Nanobody variants against a Bacillaceae Rpn family nuclease

The surface this nanobody covers is a largely hydrophobic patch of helices, strands and loops, with a few polar side chains among them. It belongs to an Rpn family recombination-promoting nuclease/putative transposase from Bacillaceae. Every structure and effect described here is a prediction, with no binding measurements behind it.

Target, possibly a single domain: MTKEYLDLKMDFMFKQLFGHPSRKNITIAFLNDLLNRKGQDRIVDVRYENTERIKSDPDGKTGLLDILVYTSNHERINIEIQVGNQHNMTERVLYYWAKLFFSPLASGQNDTELVPTIMISILNYPLFPHQNDRFHNSFHIYEDLDFYMWGSHLEFHTFDLTKFSQVKVETI

Starting binder: QLQLVESGGGLVQAGGSLRLSCTASGQTFLEGWFRQGPGKEREFVAVIFHKVGSTYYVDSVKGRFTISRDNAKNTLYLQMNSLKSEDTAVYYCAAVSSANIQIGYWGKGTRVTVSS

Co-folded model of the target and the binder:
Amino acid sequence: MTKEYLDLKMDFMFKQLFGHPSRKNITIAFLNDLLNRKGQDRIVDVRYENTERIKSDPDGKTGLLDILVYTSNHERINIEIQVGNQHNMTERVLYYWAKLFFSPLASGQNDTELVPTIMISILNYPLFPHQNDRFHNSFHIYEDLDFYMWGSHLEFHTFDLTKFSQVKVETI
Amino acid sequence: QLQLVESGGGLVQAGGSLRLSCTASGQTFLEGWFRQGPGKEREFVAVIFHKVGSTYYVDSVKGRFTISRDNAKNTLYLQMNSLKSEDTAVYYCAAVSSANIQIGYWGKGTRVTVSS
Repeated sequence: MTKEYLDLKMDFMFKQLFGHPSRKNITIAFLNDLLNRKGQDRIVDVRYENTERIKSDPDGKTGLLDILVYTSNHERINIEIQVGNQHNMTERVLYYWAKLFFSPLASGQNDTELVPTIMISILNYPLFPHQNDRFHNSFHIYEDLDFYMWGSHLEFHTFDLTKFSQVKVETI
Repeated sequence: QLQLVESGGGLVQAGGSLRLSCTASGQTFLEGWFRQGPGKEREFVAVIFHKVGSTYYVDSVKGRFTISRDNAKNTLYLQMNSLKSEDTAVYYCAAVSSANIQIGYWGKGTRVTVSS
């Protein structure tokens, strides 16, 4: 077995980054990039939570990356990378949002605090192919006619990698 | 299959500068630089996230190294200033293809030697 073959089996840059000793700061940079958090809205710290206690059912095993954090902005964020088209992905996101939203924040806490819970799905297929061609879609609860927000506790983001070549990245 | 080709390595005196380049054969979602020093394991150096261009650096290079990208040339750069003997390593470009996110890709590496 050659070194080149072993290097090809080092299968994801995500594993190299999110298994790295500096992974906390790498995660913070990734979240701020994805959510376009700037200035005082930036996440400056995170606490990792164990997704296995919350996502123990069989359908939870298809992702390449599944990170759950509580941030310095007092919110819970789940990042999941999905490979392949999953049956009822919109329903799956809502289901796990609900499980996370009602789950205790930390070991040793007596009460469940209800905090903003953000679900980020990175997809290799178009989830809403007939709606638009955007790389990034974000979802909140809005009033149906005047679009004012119900609240901030439910927030979904999808990133469709099949549309990534359409994103303009600012040069340095 | 995504191919990554590094260039720009060489011999430089401490305090000097080099710019490494990495050209990708396809579209990438996220890119970074890693390095492997003599007798050491491969370690993270810098990453650029492609949505808005956010970057992160390992502490030992922060302020001295700058990661950047030329989208027209599909080329990743690492500008290395104020080089130290500790920066001597083989530098590897790494990327995740937007077409096949399951596989991370590595270049063959380019050697940087910093003489004291």

Numbering runs sequentially along each chain and follows no antibody scheme. Each round mutates the binder and is compared with the running best.

Round 1. S98P replaces a serine resting against target Phe164. The mutation is predicted to be strongly beneficial and is carried forward. Pro98 touches both Leu161 and Phe164 of the target, probably giving this nonpolar pair a better partner while stiffening the binder loop.

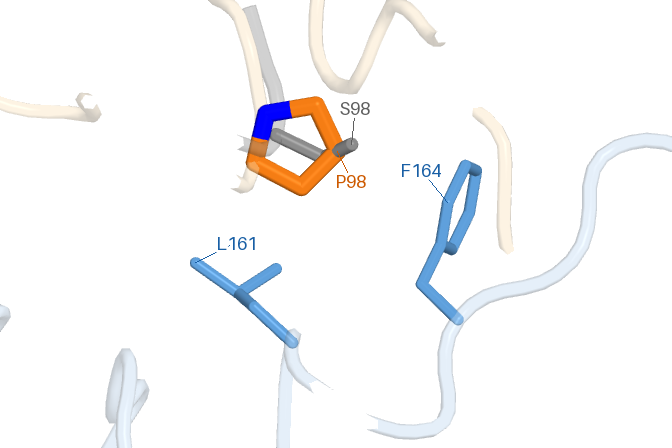
S98P beside target Leu161 and Phe164, with the old side chain gray, the new one orange and target residues blue. In every panel, a dashed line is a polar contact in that particular model; the text follows the consensus of the predictions, so the two can differ.

Round 2. G26A+H50I+G104L changes Gly26, which has no steady contact, His50, which touches target Phe164, and Gly104, whose backbone hydrogen-bonds to target Asp11. The variant is predicted to bind far worse. Ile50 adds contacts with target Asp33 and Phe135, while Leu104 trades its bond for contact with target Met13. Binder Thr28 also loses its hydrogen bonds to target Gln166, but no single mutation can be blamed.

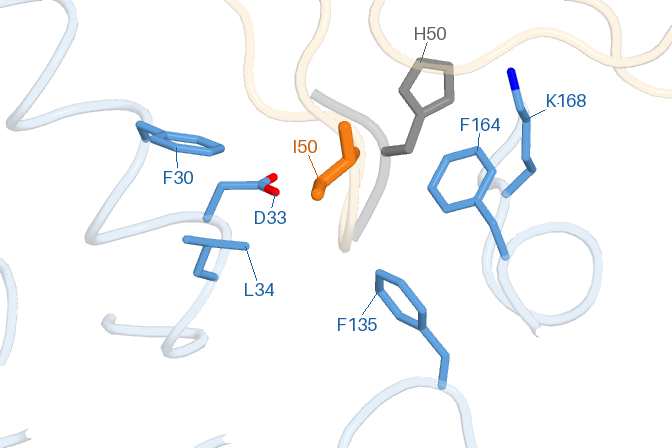
H50I near target Asp33, Phe135 and Phe164.

Round 3. A94M lengthens a side chain lying against target Met13. It is predicted to be deleterious. Met94 keeps that contact and also reaches target Leu17, so the contacts do not explain the result.

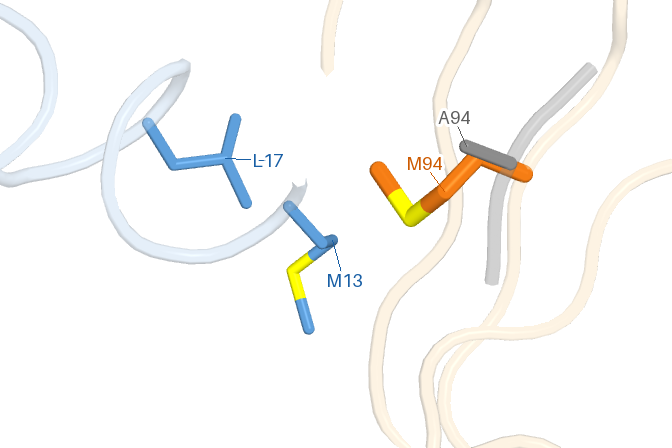
A94M with target Met13 and Leu17.

Round 4. V52R replaces a valine that touches target Asp33 and Asn36 and bonds to the aspartate through its backbone. Predicted binding is far worse. No reliable pose emerges, leaving the cause unclear.

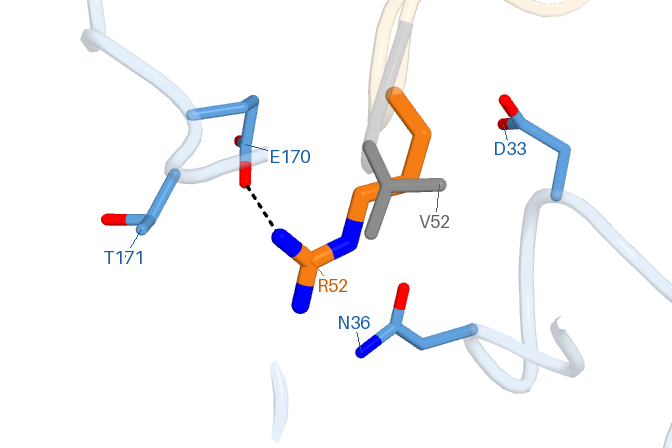
V52R near target Asp33 and Asn36.

Round 5. H50V+V52T alters the histidine on target Phe164 and the valine on target Asp33 and Asn36. The pair is predicted to be strongly deleterious. The binder cannot be placed with confidence, and the two effects cannot be separated.

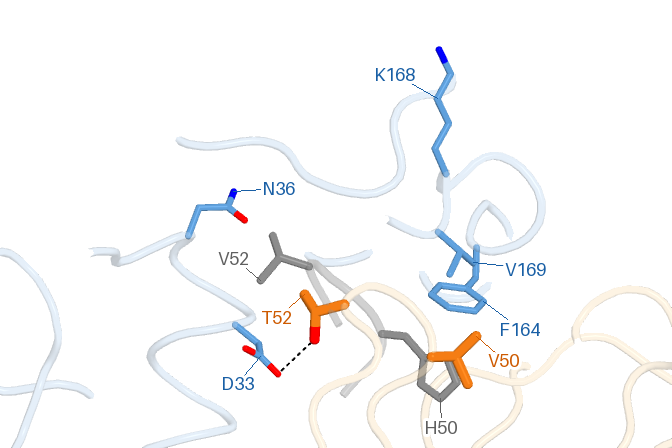
H50V+V52T with target Asp33, Asn36 and Phe164.

Round 6. E31M+Y56T changes Glu31, which lacks a steady contact, and Tyr56, which touches target Asn25 and Ile26 and hydrogen-bonds to the former. This variant is predicted to bind better and becomes the running best. Thr56 lacks that bond here but keeps both neighbours and adds target Ala29, suggesting that a compact residue suits this helix. Met31 has no steady contact either, though it could help indirectly.

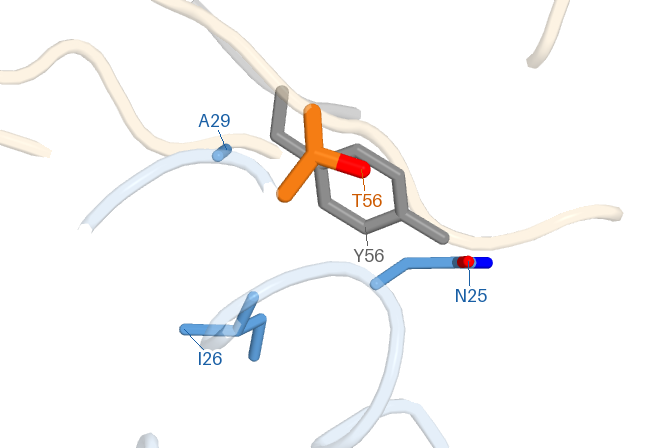
Y56T against target Asn25, Ile26 and Ala29.

Round 7. F29V+F49L+T56V changes Phe29, set among target Phe14, Phe30, Ile122, Leu161 and Phe164; Phe49, on target Ala29, Phe30 and Asp33; and Thr56, on target Asn25, Ile26 and Ala29. The combination is predicted to bind far worse. Its pose is uncertain, plausibly because shrinking two aromatic residues leaves the hydrophobic centre underfilled.

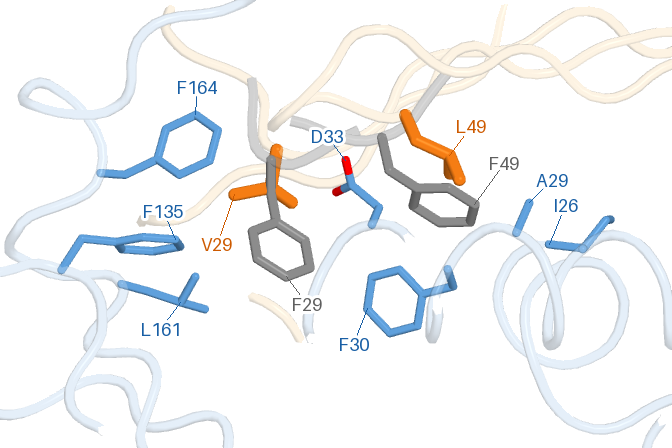
F29V+F49L among target Ala29, Phe30, Leu161 and Phe164.

Round 8. S54I replaces a serine that touches target Ala29 and hydrogen-bonds to target Asp33 through both backbone and hydroxyl. The predicted effect is strongly deleterious. Ile54 keeps the backbone bond and reaches target Asn32, but its side chain cannot hydrogen-bond, which is the likely cost.

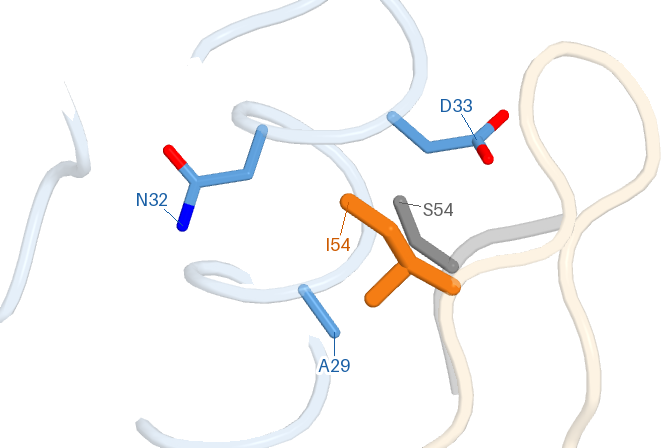
S54I with target Ala29, Asn32 and Asp33.

Round 9. G53P+S54N+V96W changes Gly53 and Ser54, both bonded to target Asp33, and Val96, which lies on target Met13 and Phe14. The variant is predicted to bind far worse. In a shifted pose, Pro53 meets target Ile172, Asn54 still bonds to target Asp33, and Trp96 adds target Ile81. The backbone bonds from binder positions 53 and 54 disappear, perhaps partly because proline has no amide hydrogen to donate.

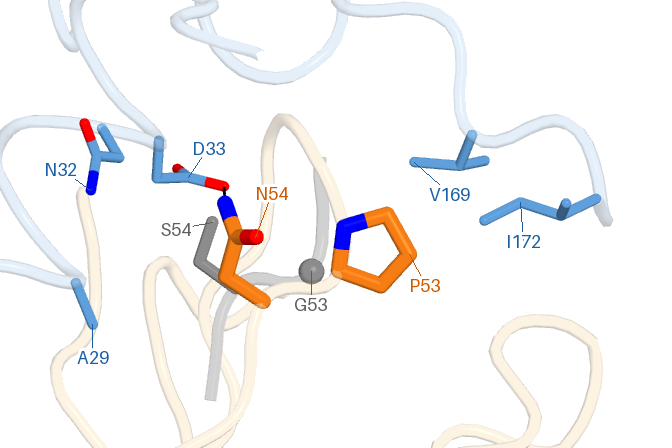
G53P+S54N near target Asp33 and Ile172.

Round 10. V52R+S54Y replaces the valine on target Asp33 and Asn36 and the serine on target Ala29 and Asp33. The pair is predicted to be neutral, and the running best stands. Both backbones stay bonded to the aspartate. Arg52 sits near the like charge of target Lys38, while Tyr54 hydrogen-bonds to target Arg42 and the target Arg37 backbone. These bonds may offset the arginine's cost, although the running best has also changed since round 4.

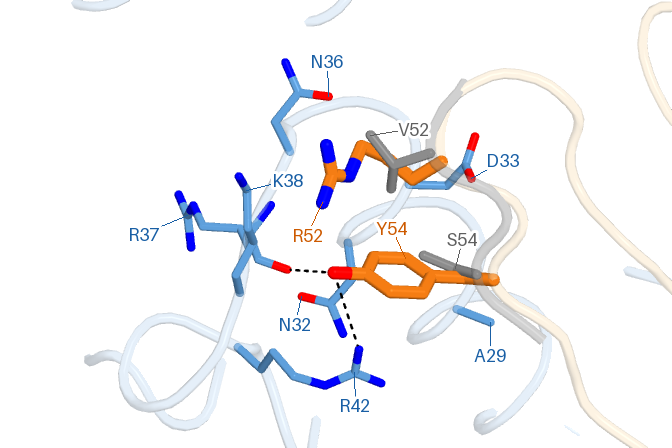
V52R+S54Y with target Asp33, Arg37, Lys38 and Arg42.

Round 11. G26A+T55N+A94I changes Gly26 and Thr55, which only graze target Gln166 and Ala29 respectively, and Ala94, on target Met13. The set is predicted to be beneficial and is carried forward. Ala26 has no steady contact, Asn55 remains marginal, and Ile94 stays on target Met13. Branched isoleucine may fit there better than alanine or the longer methionine, but its contribution is not isolated.

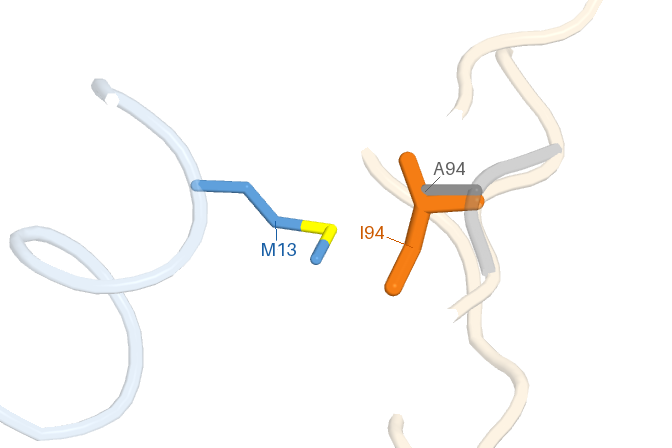
A94I against target Met13.

Round 12. P98M+G104Y replaces the proline on target Leu161 and Phe164 and the glycine bonded to target Asp11. Binding is predicted to be far worse. The binder moves, Met98 loses target Leu161, and Tyr104 exchanges the backbone bond for contact with target Met13 and Leu17. Either loss could matter, in keeping with rounds 1 and 2.

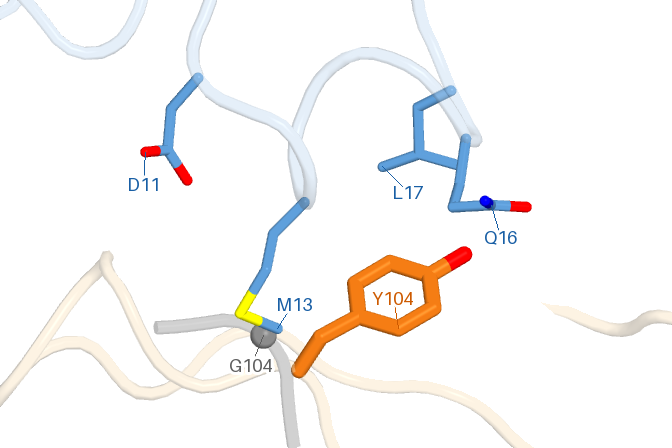
G104Y near target Asp11, Met13 and Leu17.

Round 13. H50T+K51A+V52I changes His50, on target Phe164; Lys51, lying along target Asp33, Leu34, His136 and Phe159; and Val52, on target Asp33 and Asn36. Together they are predicted to be strongly deleterious. Thr50 and Ile52 preserve the old contacts, whereas Ala51 keeps only a backbone bond to the aspartate, making the missing lysine side chain the main suspect.

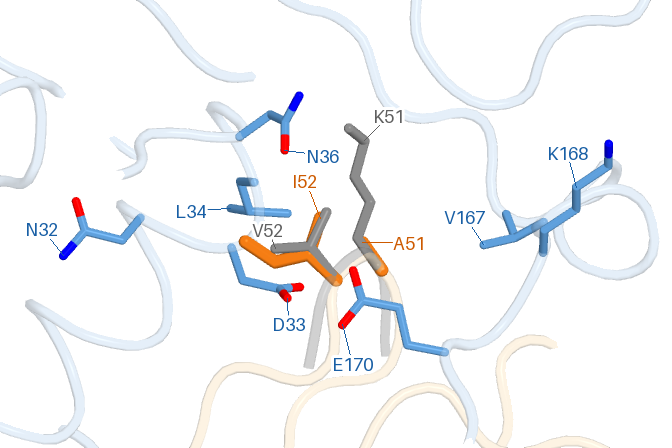
K51A+V52I with target Asp33, Leu34 and Asn36.

Round 14. F49Y adds a hydroxyl to a ring surrounded by target Phe18, Ala29, Phe30 and Asp33. The mutant is predicted to bind far worse. Tyr49 retains only target Phe30, and binder Lys51 loses its bond to target Asp33. The site seems to have little room for an added polar group.

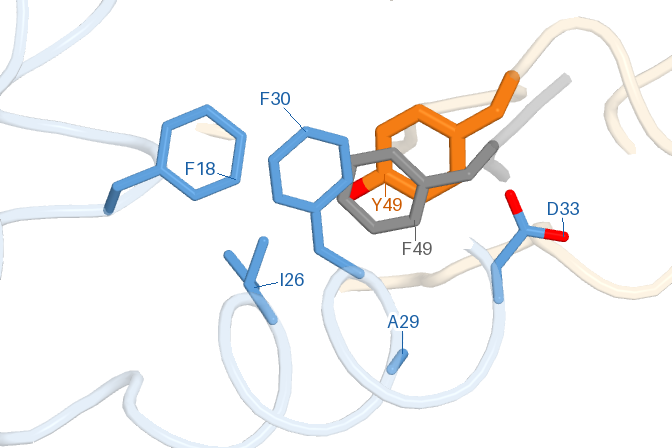
F49Y among target Phe18, Ala29, Phe30 and Asp33.

Round 15. T28F+H50K+Q102V changes Thr28, which brushes target Phe164, His50, which rests on it, and Gln102, on target Leu64. The predicted effect is strongly deleterious. Phe28 and Lys50 make no steady contact, and the pose shifts, placing Val102 against target Phe14, Ile122 and Phe135. Binder Phe29 loses target Ile122 and Leu161, which may outweigh the new packing.

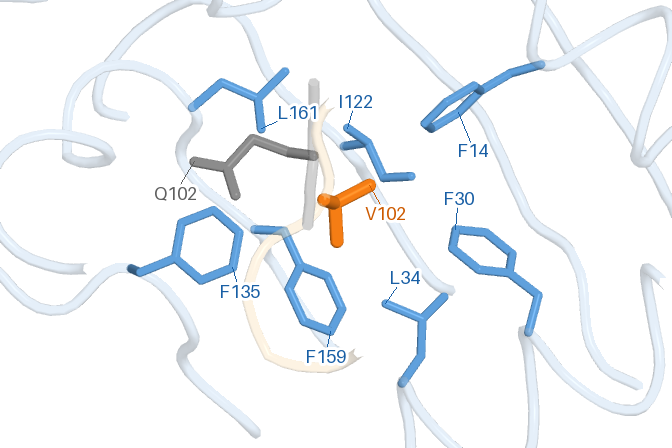
Q102V near target Phe14, Ile122 and Phe135, with the old binder overlaid on the new pose.

Round 16. H50S+K51A+I94A shortens His50, on target Phe164; Lys51, on target Asp33, Leu34, His136 and Phe159; and Ile94, on target Met13. This variant is predicted to bind far worse. Ser50 and Ala94 keep their partners, but Ala51 reaches only the aspartate. Suspicion again falls on losing the lysine, though K51A is never tested alone.

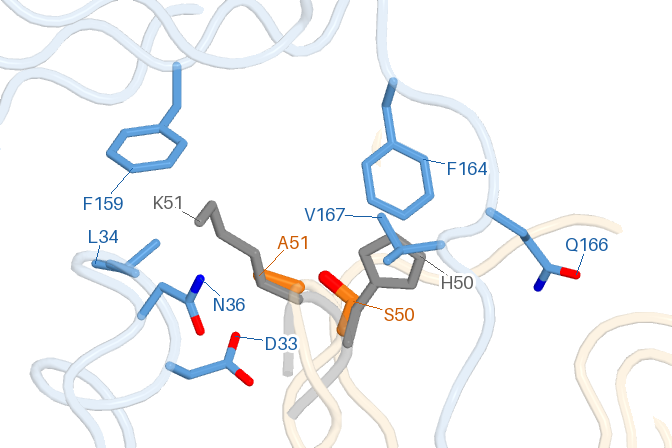
H50S+K51A with target Asp33, Leu34, Phe159 and Phe164.

Round 17. T56L replaces a threonine that touches target Asn25, Ile26 and Ala29 and, in the running best, hydrogen-bonds to that asparagine. The mutation is predicted to be strongly deleterious. Leu56 loses both the bond and target Ala29, suggesting that it is too bulky and nonpolar for this spot.

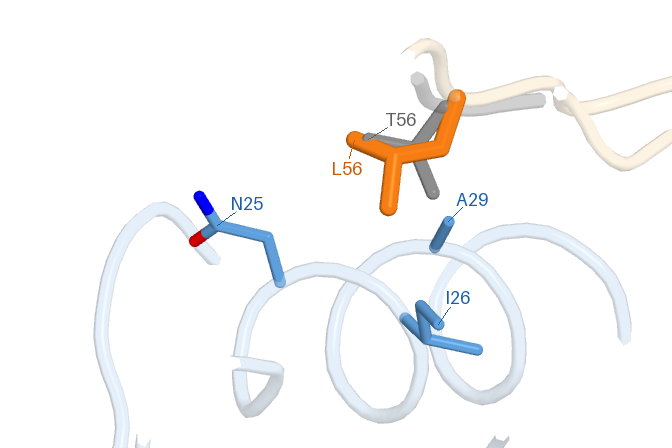
T56L against target Asn25, Ile26 and Ala29.

The best design overall is that of round 11, carrying G26A+E31M+T55N+Y56T+A94I+S98P. It has a confidently modelled interface and is predicted to bind far better than the start.

Its sequence: QLQLVESGGGLVQAGGSLRLSCTASAQTFLMGWFRQGPGKEREFVAVIFHKVGSNTYVDSVKGRFTISRDNAKNTLYLQMNSLKSEDTAVYYCIAVSPANIQIGYWGKGTRVTVSS

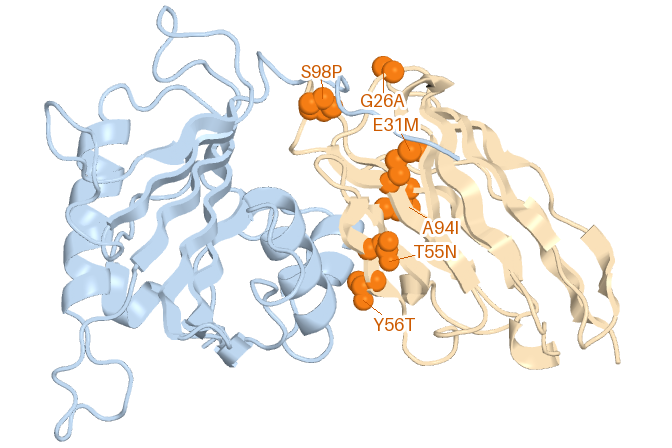
The whole final complex, with the target pale blue, the binder pale orange and side chains that differ from the start as orange spheres.

Against this target, the predictions favor a hydrophobic centre. Binder Phe29 sits among target Phe30, Ile122, Leu161 and Phe164, binder Phe49 covers target Phe18, Ala29 and Phe30, and binder Pro98 meets target Leu161 and Phe164. That proline is the only gain traced to a single mutation. Isoleucine at binder position 94, on target Met13, has less direct support.

They also favor a loop at binder positions 51 to 54 that holds target Asp33 through backbone hydrogen bonds. This appears to work best with a long lysine at 51, glycine at 53 and a hydrogen-bonding side chain at 54, followed by a small, polar threonine at 56 facing target Asn25.

The predictions disfavor tyrosine at binder position 49, arginine introduced alone at 52, isoleucine at 54, leucine at 56 and methionine at 94. Every variant replacing binder His50 or Gly104 is also predicted to bind far worse, so both are safer kept, although those mutations always come with others.